The target was a bacterial GAF domain-containing protein.

Target sequence: MAEELTFISGSKEEQYLSLLPQVRSLIEGEVDLVANLANVAAALKEAFDFFWVGFYLVKQDQLVLGPFQGPVACTRIRKGKGVCGTAWQEGATLLVPDVEVFPGHIACSSLSRSEIVVPLIKDGEVWGVLDIDSDLLNFFDETDRKYLEEMCGYLSK

Starting binder: MSEADLELYTRIVKRAHPDMSEESARAFAIYWVGKIDGLTEEEADAKAREYLREHGLSEDVLDEFKR

Nothing was measured in the laboratory; all structures and effects on binding were predicted by a model.

My reading of the prediction was that p.Ile12Ala/p.Phe28Met/p.Ile36Val greatly weakened binding relative to the starting binder, the initial reference. In the binder's first helix, Ile12 had rested against target Thr86, Glu90, Leu94 and Phe102, whereas alanine only grazed target Thr86 and Pro103. In its second helix, Met28 found no steady partner and Val36 still met target Leu95 and Pro97. Lost bulk at position 12 was a plausible cause, though it was not isolated.

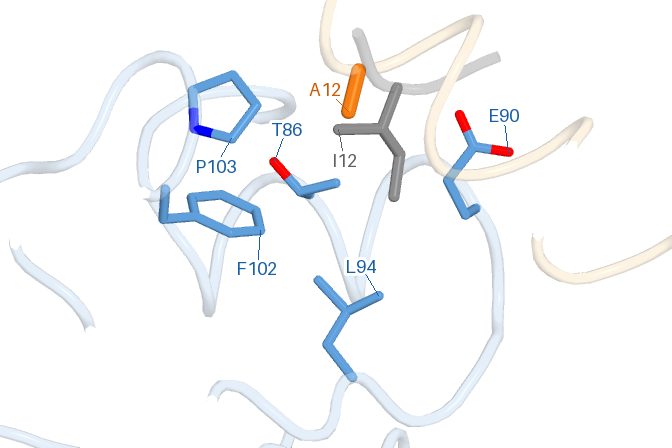
The p.Ile12Ala site with target Thr86, Glu90, Leu94 and Phe102, showing the old side chain in gray, the new in orange and target residues in blue. Only one of the repeated predictions is pictured each time, with dashes for its possible hydrogen bonds; a bond that most other predictions lack is treated as absent in the text.

Due to p.Asp5Asn/p.Ile12Met/p.Ile36Phe, the predicted interaction was severely undermined. The binder could no longer be placed reliably, leaving no new contacts to compare. Removing the charge that paired binder Asp5 with target Arg145 may have contributed, as may reshaping the branched hydrophobic side chains at 12 and 36.

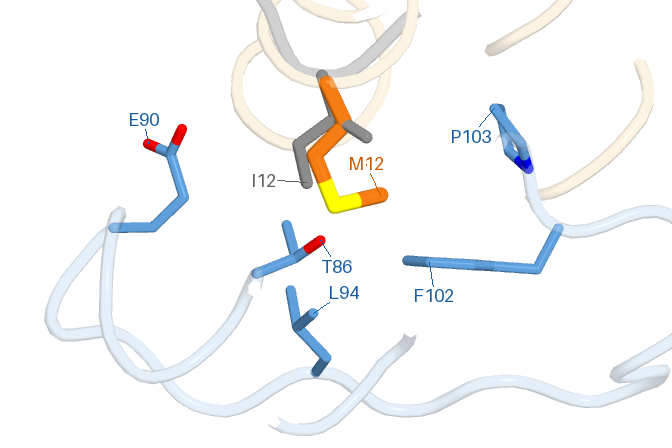
The p.Ile12Met site with target Thr86, Glu90, Leu94 and Phe102.

The computed effect of p.Asp5Glu/p.Ile12Leu on target engagement was a large reduction. Binder Glu5 preserved the salt bridge to target Arg145, but Leu12 lost target Leu94 and Phe102, and binder Leu8 came away from target Ala92 and Leu94. Leucine matches isoleucine in size but branches differently, so shape appeared to matter on this hydrophobic patch.

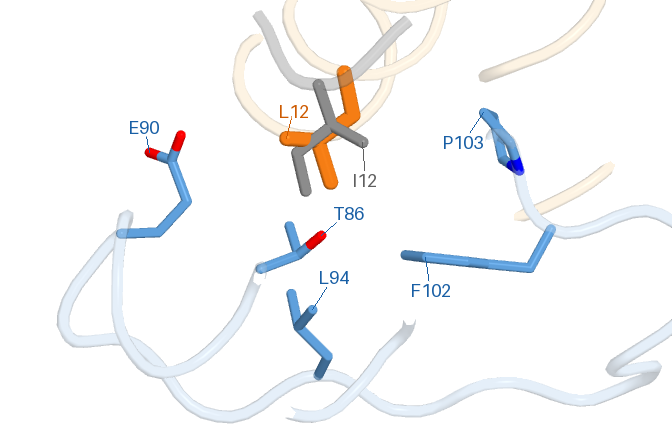
The p.Ile12Leu site with target Thr86, Glu90, Leu94 and Phe102.

The p.Arg11His/p.Lys35His variant was predicted to bind about as well as the reference, and was not carried forward. Binder position 11, in the first helix, gave up its salt bridge to target Glu90, while position 35, in the second, moved from target Pro97 to Phe102. Because the binder sat differently, this did not show that the salt bridge was dispensable in the original arrangement.

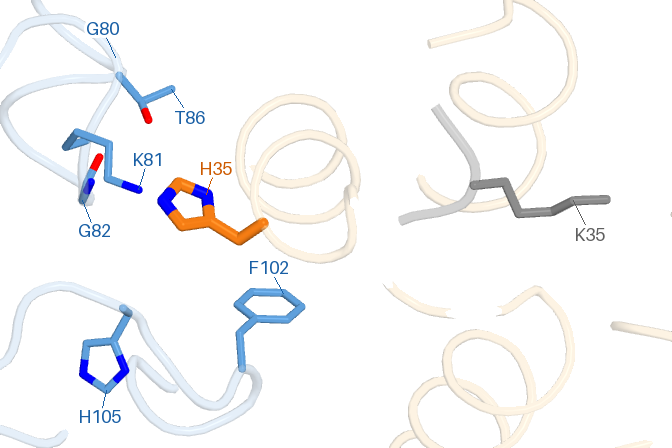
The p.Lys35His site with target Lys81, Thr86, Phe102 and His105, with the old binder laid onto the new pose.

For the p.Ile12Leu/p.Ile36Val variant, predicted affinity fell far below the reference. Binder Val36 retained target Leu95 and Pro97, but Leu12 again missed target Leu94 and Phe102, adding to the case for isoleucine. Binder Asp37 also came near the similarly charged target Glu142.

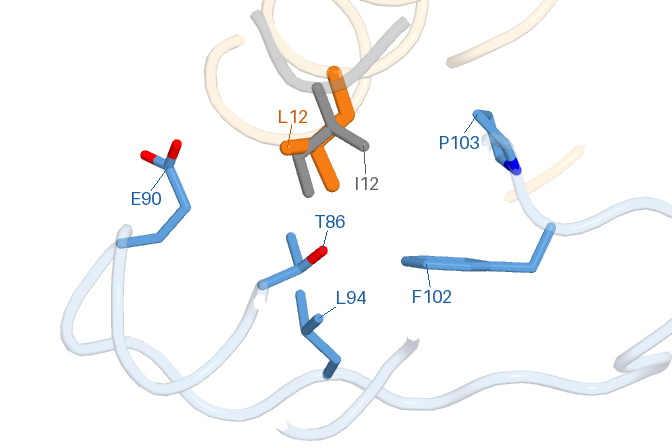
The p.Ile12Leu site with target Thr86, Glu90, Leu94, Phe102 and Pro103.

I took the prediction for p.His17Leu/p.Asp37Phe/p.Leu39Tyr to mean weaker binding. Binder loop positions 17 and 39 had no lasting contact with the target before or after, and Phe37, in the second helix, gained packing against target Glu142. The contacts did not explain the decline.

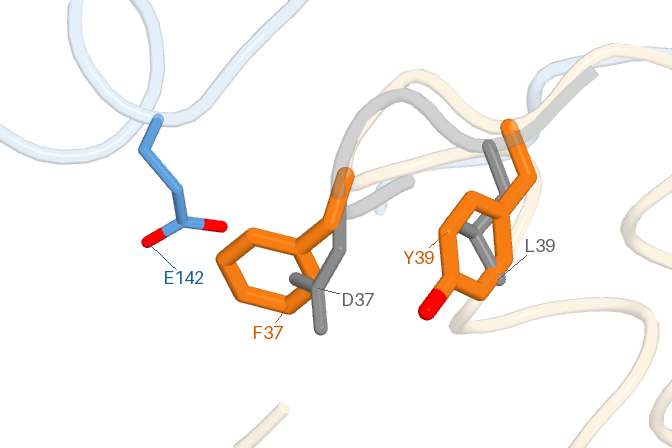
The p.Asp37Phe/p.Leu39Tyr sites with target Glu142.

With p.Leu8Asn, the modelled interaction was badly undermined, and no dependable pose emerged. Leu8, in the binder's first helix, had lain against target Glu90, Ala92 and Leu94. A polar amide probably suited that spot poorly, since burying it costs hydrogen bonds to water that hydrophobic neighbours cannot replace.

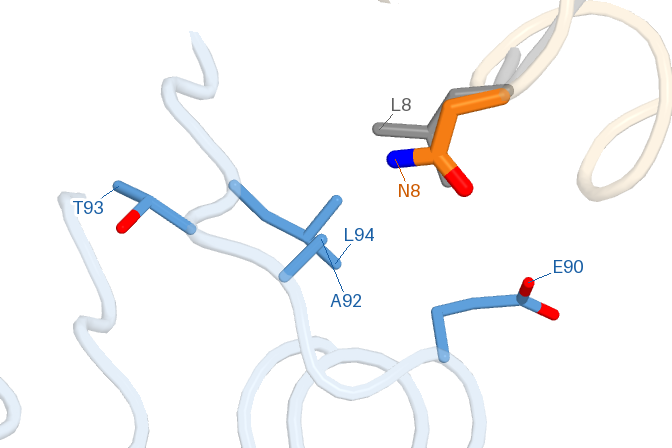
The p.Leu8Asn site with target Glu90, Ala92, Thr93 and Leu94.

The effect of p.Arg15Gln was to reduce predicted engagement. In the binder's first helix, glutamine kept arginine's hydrogen bond to target Gln89, but lost the packing there and the salt bridge to target Glu90. Binder Ile12 also lost touch with that glutamate. Arginine's length and charge evidently offered more than the hydrogen bond alone.

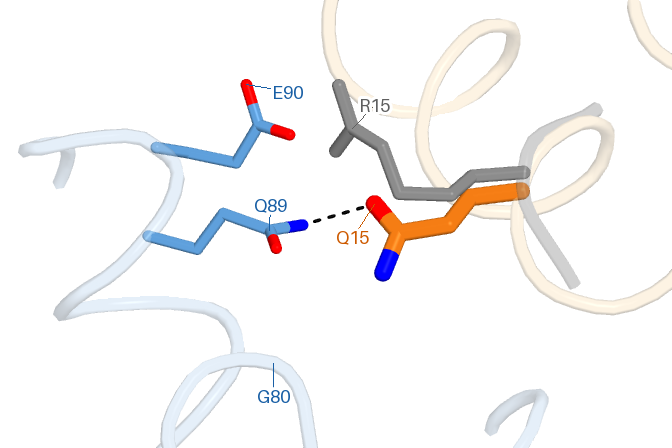
The p.Arg15Gln site with target Gly80, Gln89 and Glu90.

The p.Phe65Leu variant was expected to bind better, and became the reference. This position in the binder's fourth helix only brushed target Val101 with either side chain, so the contacts left the gain unexplained.

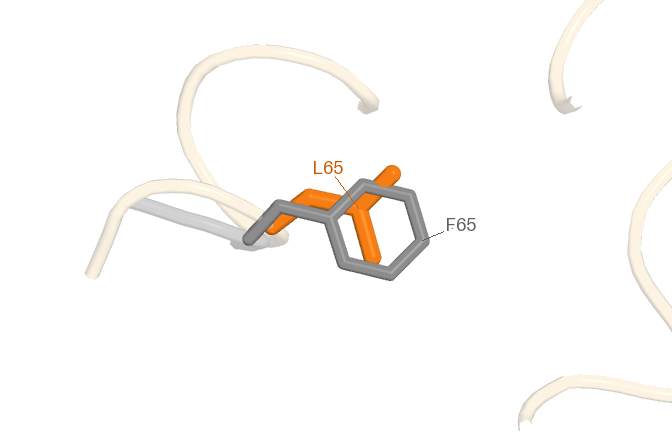
The p.Phe65Leu site, with no target residue near enough to draw.

For the p.Trp32Phe variant, computed affinity fell sharply relative to the new reference. Trp32, in the binder's second helix, had hydrogen-bonded to the backbone of target Leu95 and covered target Val96, Pro97, Val101 and Phe102. Phenylalanine, smaller and lacking the ring NH, held only Val101 and Phe102. Hydrogen bonds from binder Arg15 to target Gln89 and from the binder's Lys35 backbone to target Asn138 also disappeared, suggesting a looser fit in this sequence context.

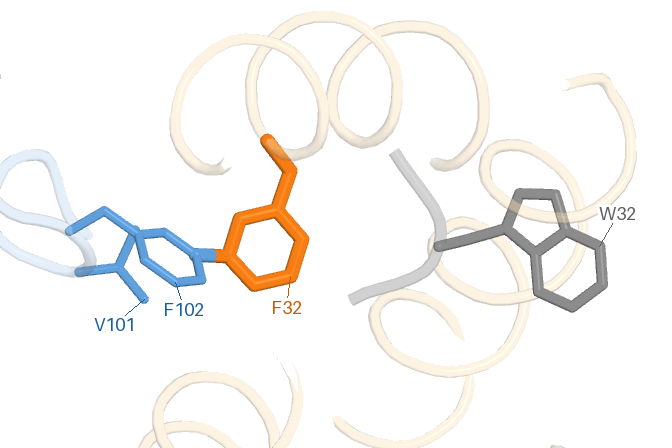
The p.Trp32Phe site with target Val101 and Phe102, with the old binder laid onto the new pose.

My reading of the model was that p.Lys66Arg weakened binding. Either side chain, in the binder's fourth helix, merely skimmed target Val101, and binder Ile12 gained contact with target Pro103. Neither observation accounted for the loss.

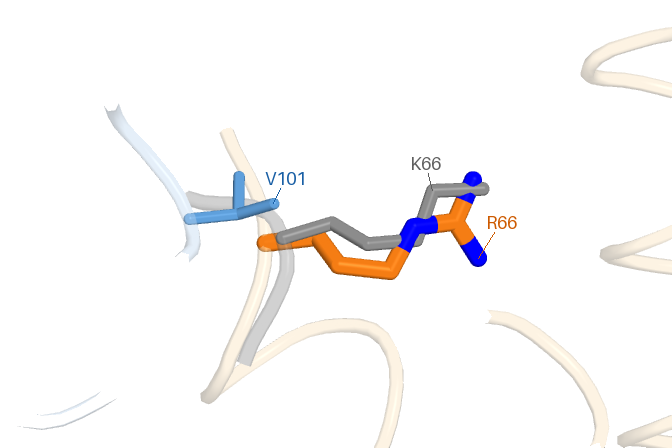
The p.Lys66Arg site with target Val101.

Due to p.Asp5Arg/p.Met20His/p.Trp32Phe, the predicted interaction was reinforced, and these mutations joined Leu65 in the reference. In the binder's first helix, Asp5 had paired with target Arg145 while lying near target Glu142; Arg5 reversed this, bridging to Glu142 beside the like charge of Arg145. Binder loop position 20 still had no steady partner.

Binder Phe32 again lacked the hydrogen bond, but this time kept target Val96 and Pro97 as well as Val101 and Phe102. Binder Phe28 also reached target Pro103, and binder Lys35 formed a salt bridge with target Asp98. The accompanying mutations may have seated the smaller ring better, although their separate shares were unknown.

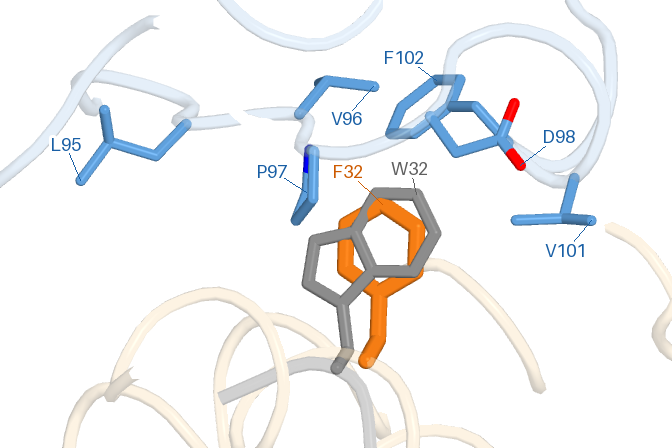
The p.Trp32Phe site with target Leu95, Val96, Pro97, Asp98, Val101 and Phe102.

The effect of p.Leu8Gln/p.Tyr9Trp on modelled engagement was a steep reduction, with no trustworthy placement of the binder. Tyr9, in its first helix, had leaned on target Leu94 and hydrogen-bonded to the backbone of target Leu95. Tryptophan may have been unable to copy that geometry, while glutamine again made binder position 8 polar.

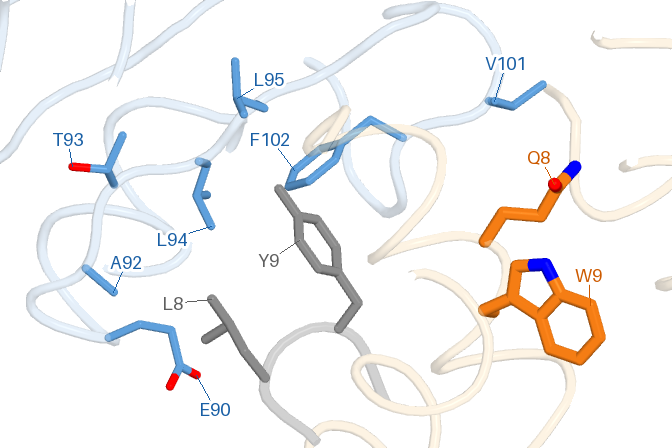
The p.Leu8Gln/p.Tyr9Trp sites with target Glu90, Ala92, Leu94 and Leu95, with the variant laid onto the earlier pose.

The p.Arg5Lys/p.Tyr9Met variant was predicted to bind far worse, and its pose was uncertain. Lysine preserved the charge at binder position 5, so suspicion fell more on the loss of Tyr9's ring and hydroxyl, though neither mutation was tested alone.

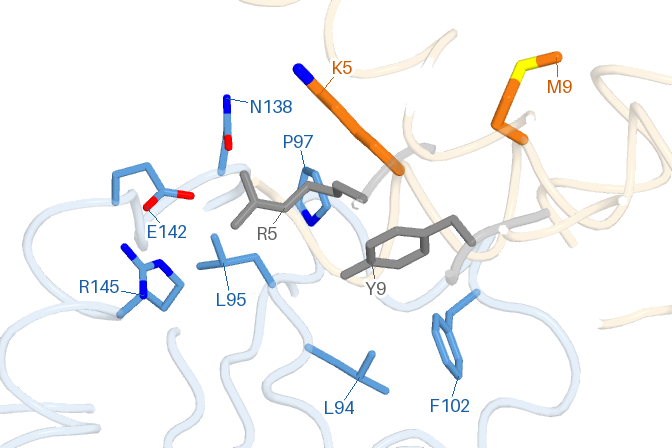
The p.Arg5Lys/p.Tyr9Met sites with target Leu94, Leu95, Glu142 and Arg145, with the variant laid onto the earlier pose.

For the p.Lys35Trp variant, expected affinity dropped steeply. Binder Lys35 had touched target Pro97, paired with target Asp98 and bonded through its own backbone to target Asn138. Tryptophan instead lay against target Phe102, Gly104 and His105 in a different binding arrangement, which apparently did not repay those losses.

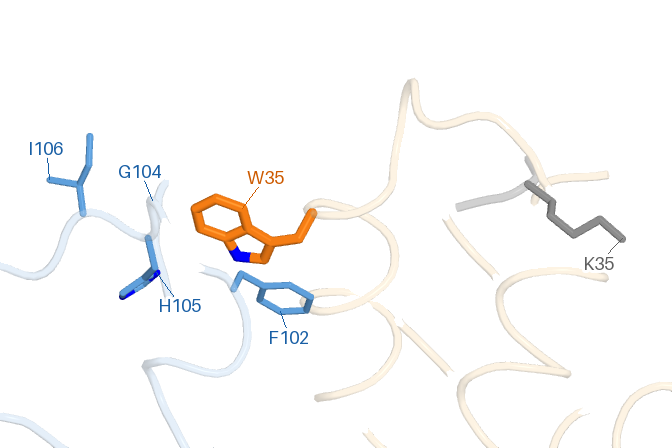
The p.Lys35Trp site with target Phe102, Gly104, His105 and Ile106, with the old binder laid onto the new pose.

I read the prediction for p.Leu8Phe/p.Tyr9Phe as much weaker binding, with no reliable pose. Both binder positions were hydrophobic, but Phe9 lacked the hydroxyl for bonding to target Leu95, and Phe8 may have been too bulky beside target Ala92 and Leu94.

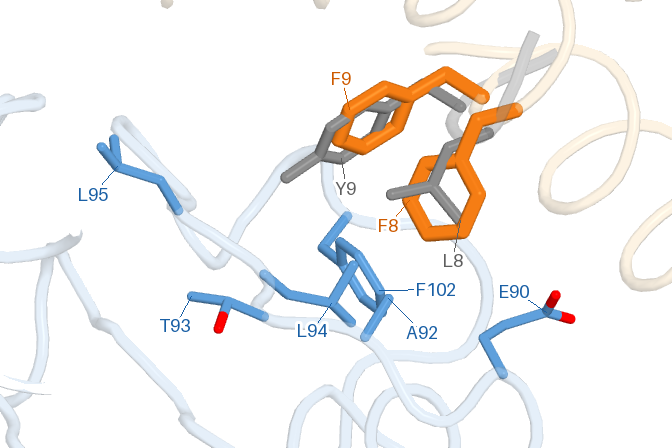
The p.Leu8Phe/p.Tyr9Phe sites with target Glu90, Ala92, Leu94 and Leu95.

Due to p.Gly34Ala/p.Lys35Trp, the computed interaction was reinforced, and this variant became the reference. Binder Trp35 gave up lysine's salt bridge but spread over target Pro97, Asp98, Leu137 and Asn138, keeping the backbone hydrogen bond to Asn138. Binder Lys66 settled against target Val101, while binder Phe28 left target Pro103.

Binder Ala34, like the glycine before it, made no steady target contact, yet it alone distinguished this variant from p.Lys35Trp. Alanine favors helices more than glycine does, so it may have steadied the second helix and helped position the large ring.

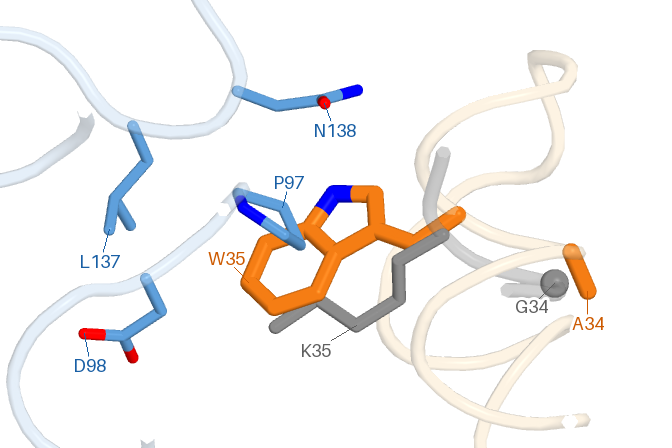
The p.Gly34Ala/p.Lys35Trp sites with target Pro97, Asp98, Leu137 and Asn138.

The best design overall carried p.Asp5Arg/p.Met20His/p.Trp32Phe/p.Gly34Ala/p.Lys35Trp/p.Phe65Leu. It was predicted to bind far better than the starting binder, with a confidently modelled interface.

Final binder: MSEARLELYTRIVKRAHPDHSEESARAFAIYFVAWIDGLTEEEADAKAREYLREHGLSEDVLDELKR

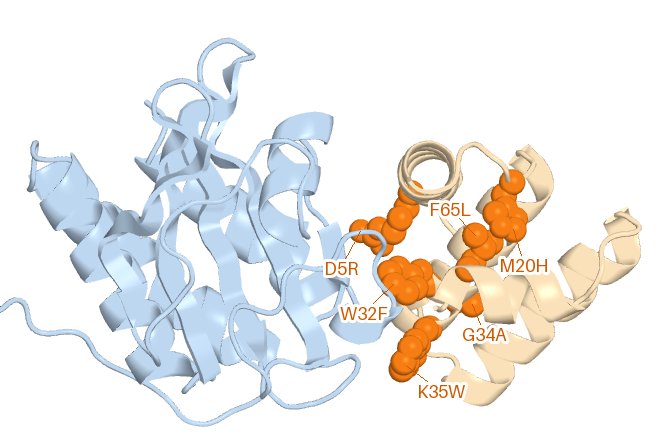
The whole final complex, with the target pale blue, the binder pale orange and side chains that differ from the start as orange spheres.

The predictions favored a binder whose first helix fitted closely around target Leu94, using leucine at 8, isoleucine at 12 and a tyrosine at 9 that bonded to the backbone of target Leu95. Alongside these, binder Arg15 engaged target Gln89 and Glu90. Binder Arg11 and Arg5 paired with target Glu90 and Glu142 respectively, though their individual value was less clear.

In the second helix, the predictions favored hydrophobic cover around target Pro97: an aromatic ring at 32, a branched side chain such as isoleucine at 36, and tryptophan at 35 together with alanine at 34. At the binder's periphery, they preferred Leu65 to phenylalanine and Lys66 to arginine. They argued against making position 8 polar, replacing Tyr9, shrinking or reshaping Ile12, and neutralizing Arg15, and against introducing Phe32 or Trp35 without their accompanying mutations.